Designing a minibinder against a bacterial RNA polymerase sigma subunit

A tryptophan sits in a helical stretch of our target, a bacterial RNA polymerase sigma subunit, with a histidine and small alanines close by. Facing it is a helical minibinder of 74 residues. All structures and outcomes here are computed, so any change in binding is a prediction rather than a measurement.

Target: MSDEPDPLEAVYDELRRLAARRMASESAGHSLSPTALVHEAWARLAAGSVVWNDRNHFLRLAAVCMRRILVDHARRRGAAKRGGGTPGETLDDVAQPERSEELLALDEALGDMALERPDHARLVELRFFGGLSSDEAAQALGVSASTADRMWRYARGWLQIRIAGDITGDAGN

Starting binder: MSEKKQYIALGRFSYKYAKLLKKKEKNPDGDGGVSRKEVKDFLKEGKELLAKVDDPEVKKAVKKLIKKAEKFFA

Predicted starting complex, target first:
């Protein structure tokens, strides 16, 4: 105990900061709070038996977990809209339905991007889902800030074309 | 126990599991260098933690780690 500095508290506080940043870009009335996001991400990381090696490794895994949580949350909101009959979990989910459809479209397009450009997809995951700044994402990927900026511009353009080209980008309405 | 404390405790429990895994990876032959006492103590800590926490996601995660440890270090 005393020989083990408490890096887990510092890591937990970092995860809270990232979740707060990620959710600060959401519209008012989003049903998932930053606290709920961080706690669910932390629980999934711990349940996955994550071997904490360094901060950058942790941040990459946290971004993956936050992506899964946000996508799962969006899917539950879409299912509640279609089903209309699963009230228990849906009250938190109904604030921004069109935002859910956009998130699901992004997740699908990001999966396609990963097939061709996995590092670009990882950058988007870190920045959009993980709450990392441009510099933090560059650091987590091990690339220069200028390289990360170039990758980001390419990825945004690629995703905009893919998503705009899908007339029914929500697929599930 | 406060919500933050429950999540920190979960993180500490998960870290102990990871240390057991790392010990086994360093000793891939034989028992993996993880004693029956170490596994028993880990499982006991998990059960005690379940008794202290009331957050459903924390409970779910602790149960999952206990199950993994029982299966992997049997």
């Amino acid at each position: 105990m005393s020989d083990e500095p408490d890096p887990l508290e510092a890591v937990y506080d970092e995860l809270r900061r990232l979740a707060a940043r990620r959710m600060a870009s959401e519209s008012a009335g989003h049903s998932l709070s930053p606290t709920a996001l961080v706690h669910e991400a932390w629980a999934r990381l711990a349940a996955g038996s994550v071997v904490w090696n360094d901060r950058n490794h942790f941040l990459r895994l946290a971004a993956v977990c936050m992506r899964r949580i946000l996508v799962d949350h969006a899917r539950r909101r879409g299912a509640a809209k279609r089903g209309g009959g699963t009230p228990g979990e849906t009250l938190d989910d109904v604030a921004q339905p069109e935002r859910s459809e956009e998130l699901l479209a992004l997740d699908e397009a990001l999966g396609d991007m990963a097939l061709e450009r996995p590092d670009h997809a990882r950058l988007v995951e870190l920045r959009f889902f993980g709450g990392l700044s441009s510099d933090e994402a560059a650091q987590a990927l091990g690339v220069s800030a200028s390289t990360a900026d170039r990758m980001w511009r390419y990825a945004r353009g690629w995703l905009q074309i893919r998503i705009a080209g899908d007339i029914t980008g929500d697929a599930g309405n | 126990m406060s919500e933050k404390k429950q999540y920190i405790a979960l993180g500490r429990f998960s870290y102990k599991y990871a240390k057991l895994l790392k010990k086994k990876e360093k000793n891939p032959d034989g028992d993996g260098g993880v004693s029956r006492k170490e596994v028993k103590d880990f499982l006991k800590e998990g059960k005690e933690l379940l008794a202290k926490v009331d957050d459903p996601e924390v409970k779910k995660a602790v149960k999952k780690l206990i199950k993994k440890a029982e299966k992997f270090f049997a």

Binder helix 1 makes most of the initial contacts. Its Y7 lies against target Y12, H39 and W42, while its K4 forms salt bridges with target E9 and D13. Each step alters the best design so far, called the parent, and is compared with it.

1. What does Y15Q do? It is predicted to stabilize the complex and is kept. On binder helix 1, the tyrosine has no lasting contact with the target, whereas the slimmer glutamine rests against target L8. Binder A18 also reaches target S49, though binder L65 leaves target A47.

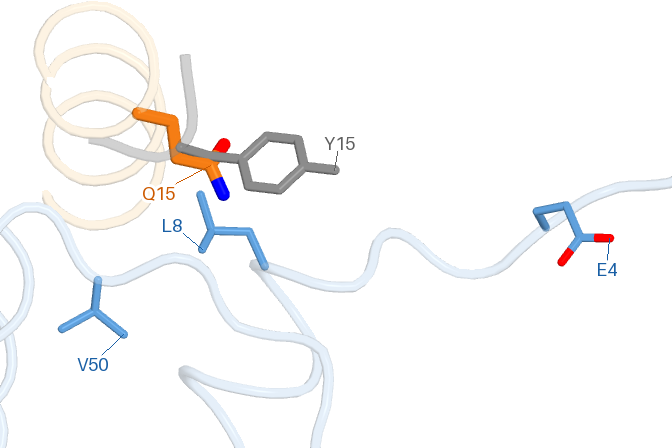
Y15Q near target E4, L8 and V50, with the old side chain gray, the new one orange and target residues blue. The close-ups each come from a single predicted structure, whose polar contacts are dashed; a bond that most other predictions lack is treated as absent in the text.

2. How does R12K/S14D fare? It ranks worse and is dropped. In the parent, binder R12 forms a salt bridge with target D6, and binder S14 hydrogen-bonds to the backbone of target A46. The variant cannot be placed reliably on the target. Aspartate may be unwelcome beside a backbone carbonyl, but the two changes cannot be separated.

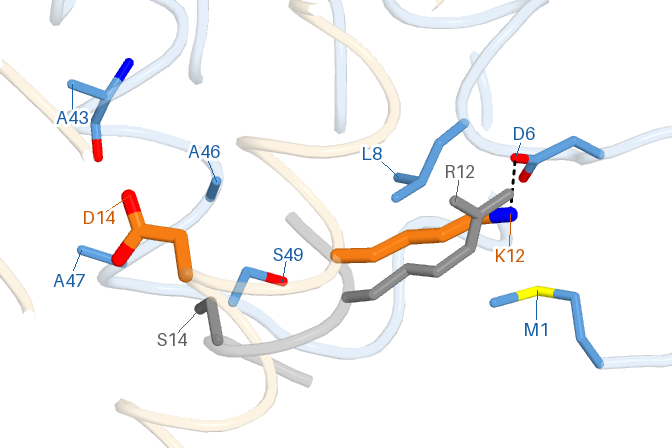
R12K/S14D with target D6, L8, A46 and neighboring residues.

3. And R12H? The ranking is essentially unchanged, so the parent stays. Histidine trades the salt bridge to target D6 for a hydrogen bond and still touches target L8, suggesting that a full positive charge is not essential here.

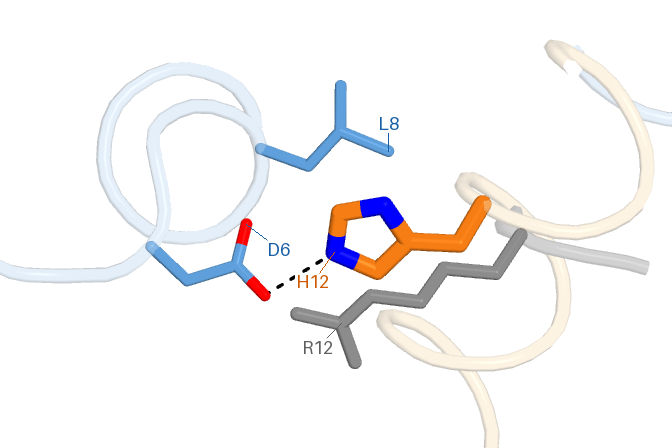
R12H beside target D6 and L8.

4. What about E57Q, on helix 3? The modelled interface improves, and this becomes the parent. In the starting design, binder E57 lies near target E40, like charge against like. Glutamine keeps the shape, removes the charge and hydrogen-bonds to E40, probably turning repulsion into attraction.

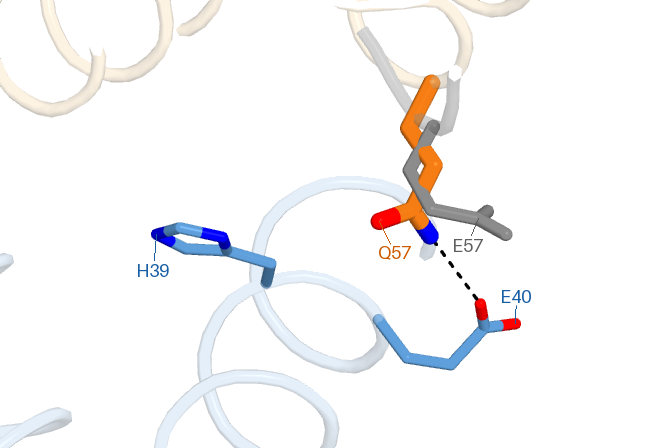
E57Q beside target H39 and E40.

5. What comes of S14A/E45D/F72N? The calculation favors it, and all three changes carry forward. Binder A14 gives up serine's hydrogen bond but still packs against target A46, a natural partner for a small, helix-friendly side chain. Binder positions 45 and 72, on helices 2 and 3, have no persistent target contact before or after. We cannot tell which change earns the gain.

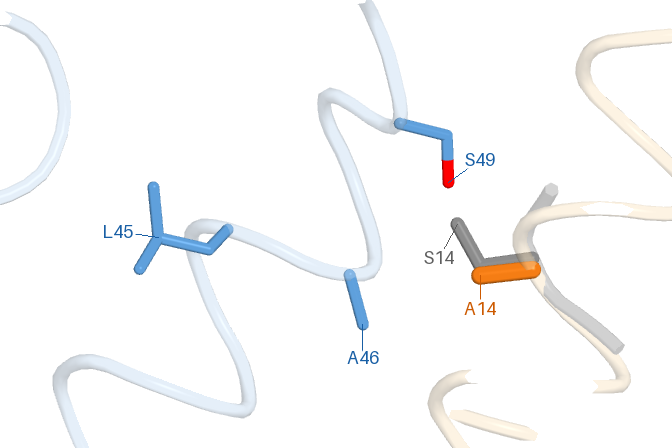
S14A with target L45, A46 and S49.

6. Where does I8T/L10I/Q15K lead? It ranks far worse and is discarded. In the parent, binder I8, L10 and Q15 touch target E9, A46 and W52 respectively; the variant has no dependable binding pose. Three contact positions on helix 1 change together, so this step cannot divide the blame.

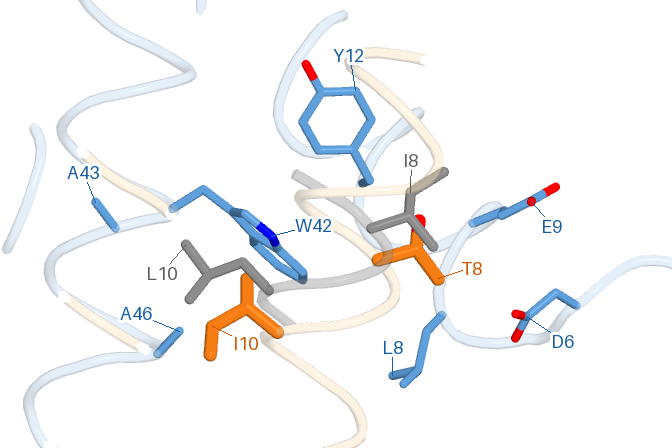
I8T and L10I amid target E9, Y12, W42, A43 and A46.

7. Does K64E matter? It is predicted to stabilize the complex and joins the parent. Neither residue at this position on binder helix 3 holds a contact with the target, so the contacts leave the gain unexplained.

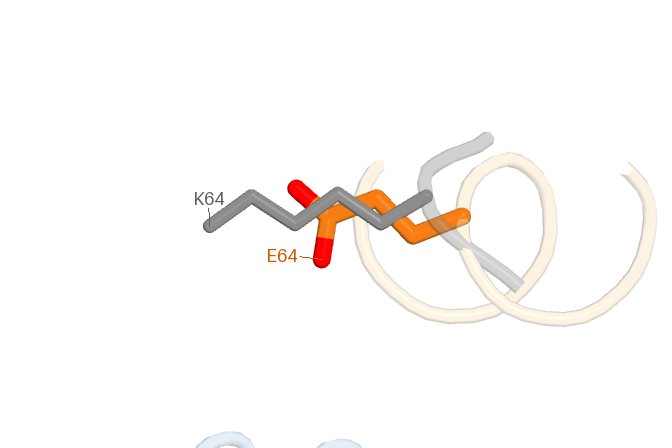
K64E, with no target residue close enough to be drawn.

8. What happens with Q15N? The modelled interface deteriorates, and glutamine stays. By now binder Q15 hydrogen-bonds to the backbone of target V50 and W52 and packs against V51 and W52, all in a loop. Asparagine has the same amide but is one carbon shorter, and apparently cannot reach: it only grazes the loop. Binder A18 also loses target S49 and V50.

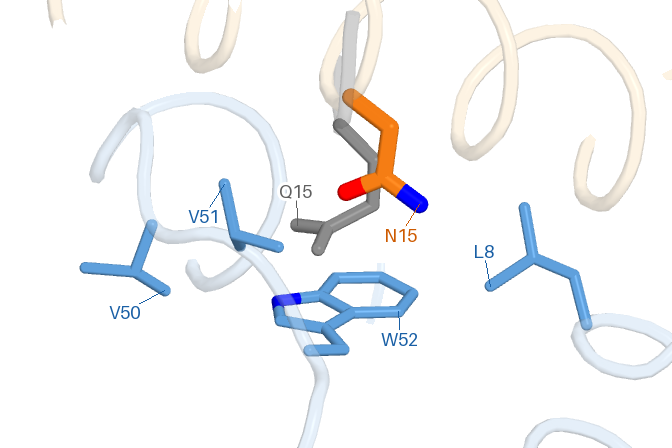
Q15N with target L8, V50, V51 and W52.

9. How about Q15K on its own? It is strongly disfavored by the calculation and is rejected. Lysine still lies against target W52, but both backbone hydrogen bonds vanish, as does binder A18's packing on the loop. Unlike an amide, lysine cannot both donate and accept hydrogen bonds. This change could be enough to account for step 6.

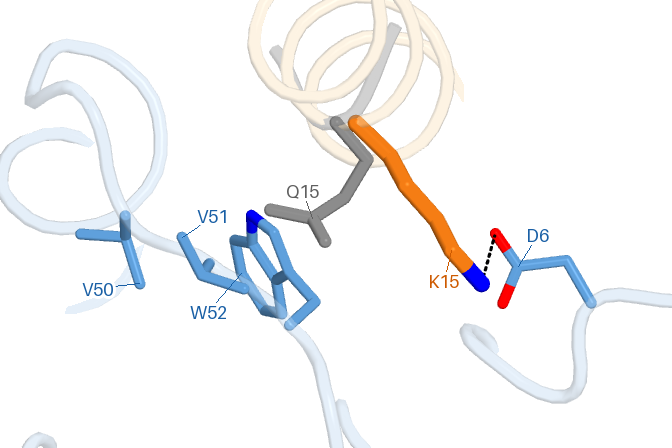
Q15K with target D6, V50, V51 and W52.

10. What follows from Y7F/L10F? It is predicted to destabilize the complex greatly, so the parent stands. Binder F7 retains tyrosine's contacts, but position 10 moves from target A46 to A43, the binder shifts, and its Q15 loses both hydrogen bonds to the loop. The bulkier F10 may push helix 1 out of place, though neither change is tested alone.

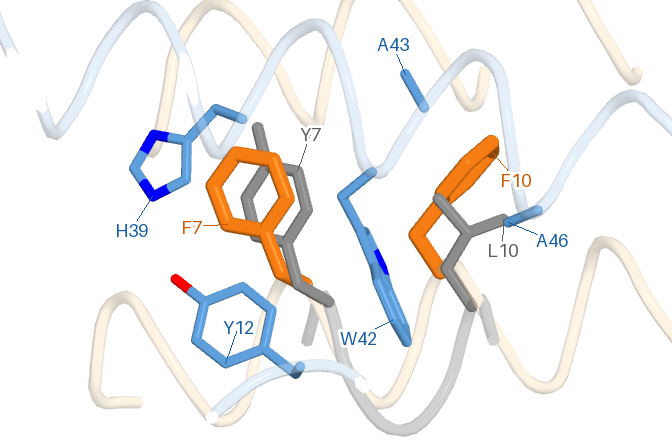
Y7F/L10F with target Y12, H39, W42, A43 and A46.

11. What does A18N bring? It ranks worse and is set aside. Binder A18 nestles against target S49, V50 and V51. Asparagine keeps S49 and gains a hydrogen bond to the V50 backbone, but the other packing goes, along with both of binder Q15's backbone bonds. The larger residue seems to disturb its neighbor's fit.

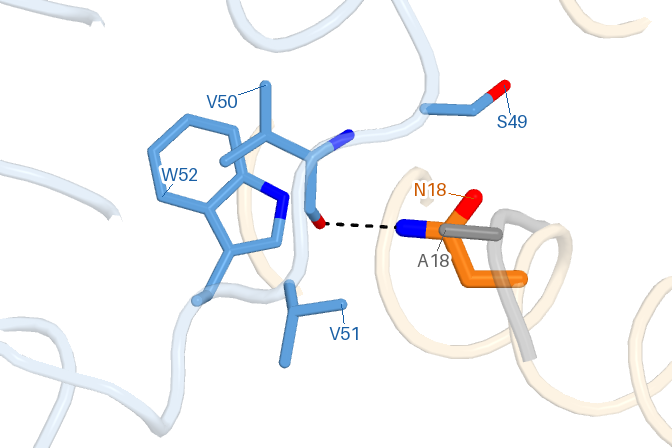
A18N beside target S49, V50, V51 and W52.

12. What is the effect of Y7W/Y17L? The modelled interface improves, and both changes are kept. Binder W7 preserves the packing on target Y12, H39 and W42 and the backbone hydrogen bond to W42, and adds a hydrogen bond to H39. Binder L17 only brushes target S49, which tyrosine packed against. The indole, a broad ring with a hydrogen-bond donor, is the likelier contributor, but it is not isolated.

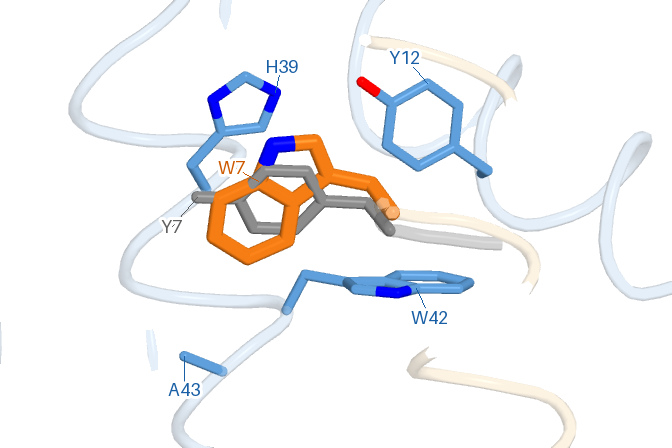
Y7W among target Y12, H39, W42 and A43.

13. How does R12E/Q15L/A18E compare? The calculation disfavors it, and it goes no further. Binder E12 puts a like charge beside target D6 where there was a salt bridge. Binder L15 touches target W52, but its side chain cannot hydrogen-bond, and binder E18 scarcely meets the loop. Any of these could contribute.

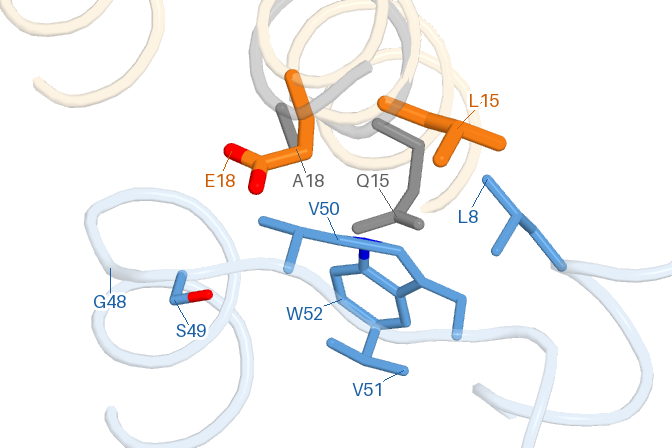
Q15L and A18E along target G48 to W52.

14. What about E3I/K4Y/Q15R? It ranks far worse and is dropped. Binder I3 all but loses target H39. Binder Y4 packs well and hydrogen-bonds to target D13, but forfeits lysine's salt bridges to E9 and D13. Binder R15 loses the backbone bonds to the loop. The individual costs are unknown.

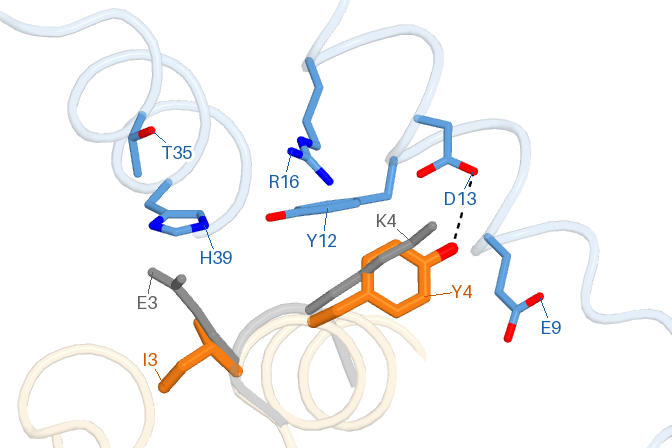
E3I and K4Y near target E9, Y12, D13 and H39.

15. Does E3M make a difference? The predicted stability is about the same, and the parent is retained. Methionine packs against target H39 as glutamate does, and binder W7 picks up target A43. That contact with H39 seems not to need a charge.

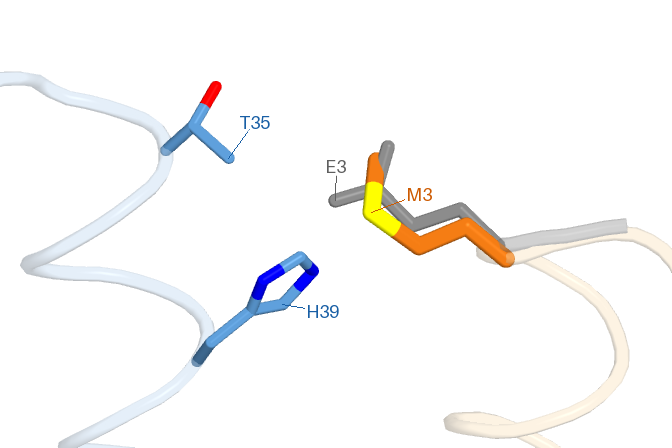
E3M beside target T35 and H39.

16. Where does R12I/A18V/K19Y leave us? The modelled interface deteriorates sharply, and the parent stays. Binder I12 touches target D6 without a salt bridge, V18 keeps only target S49, and Y19 loses lysine's contact with target V51. Binder Q15 also loses its bond to target W52. This fits a need for a small residue at 18, though the other changes may share the cost.

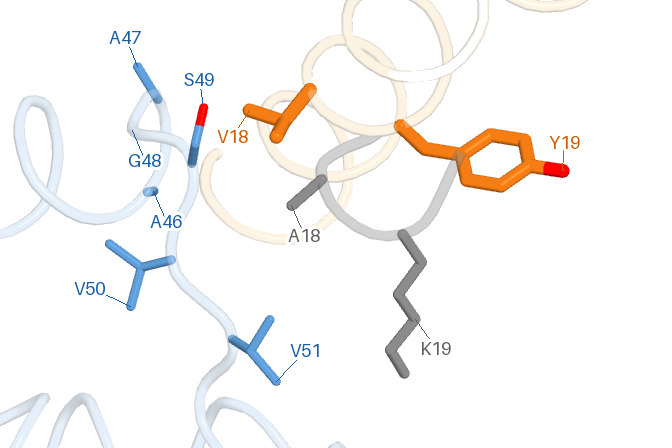
A18V and K19Y near target S49, V50 and V51.

17. What does W7I do? It is predicted to destabilize the complex severely and is rejected. Binder W7 engages target Y12, H39 and W42, whereas the isoleucine variant yields no trustworthy pose. Being hydrophobic is apparently not enough: this aromatic patch seems to call for a broad, flat ring.

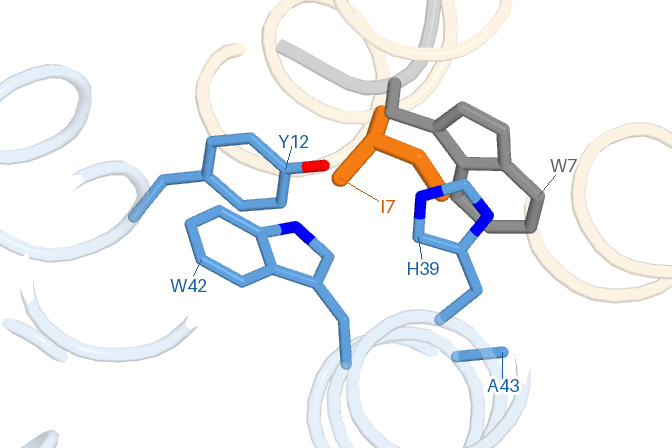
W7I among target Y12, H39, W42 and A43.

18. And Q15E? It ranks worse, so glutamine remains. Glutamate has nearly the same shape, yet keeps no stable target contact, and binder A18 loses target V50. Unable to donate a hydrogen bond, the carboxylate presumably cannot pair with the loop's backbone as the amide does.

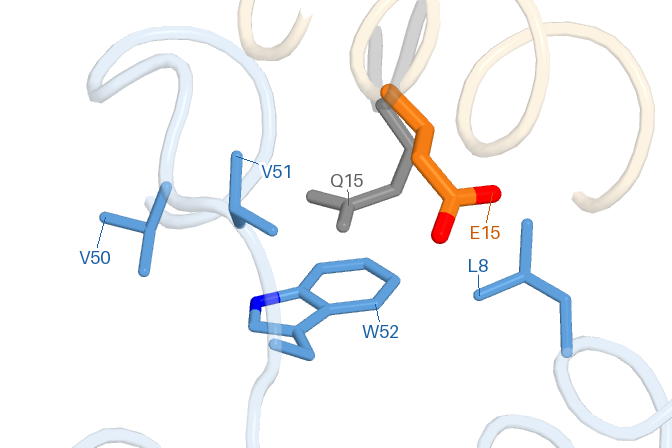
Q15E with target L8, V50, V51 and W52.

The best design comes from step 12 and carries Y7W/S14A/Q15 in place of Y15 on helix 1, together with Y17L, E45D, E57Q, K64E and F72N. It ranks far better than the start, and its interface is predicted with confidence.

Final binder: MSEKKQWIALGRFAQKLAKLLKKKEKNPDGDGGVSRKEVKDFLKDGKELLAKVDDPQVKKAVKELIKKAEKNFA

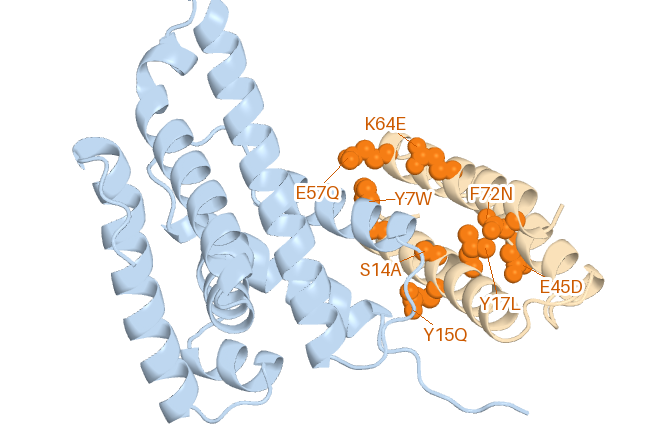
The final complex, with the target pale blue, the binder pale orange and side chains that differ from the start as orange spheres.

What does this target want? The predictions favor an aromatic ring at binder position 7, tryptophan in the best design, against target Y12, H39 and W42. They favor glutamine at 15, with the length and the amide to bond to the backbone of target V50 and W52, and alanine at 18 to lie close against that loop. Binder L10 and A14 cover target A46, and binder K68 hydrogen-bonds to target A47 and S49.

The target's acidic residues are met by lysine at binder position 4, by arginine or histidine at 12, and by neutral glutamine at 57, although its bond to target E40 does not persist in the final model. The calculations argue against isoleucine at 7, shorter or charged residues at 15, larger ones at 18, and negative charge facing target E40 or, less certainly, D6.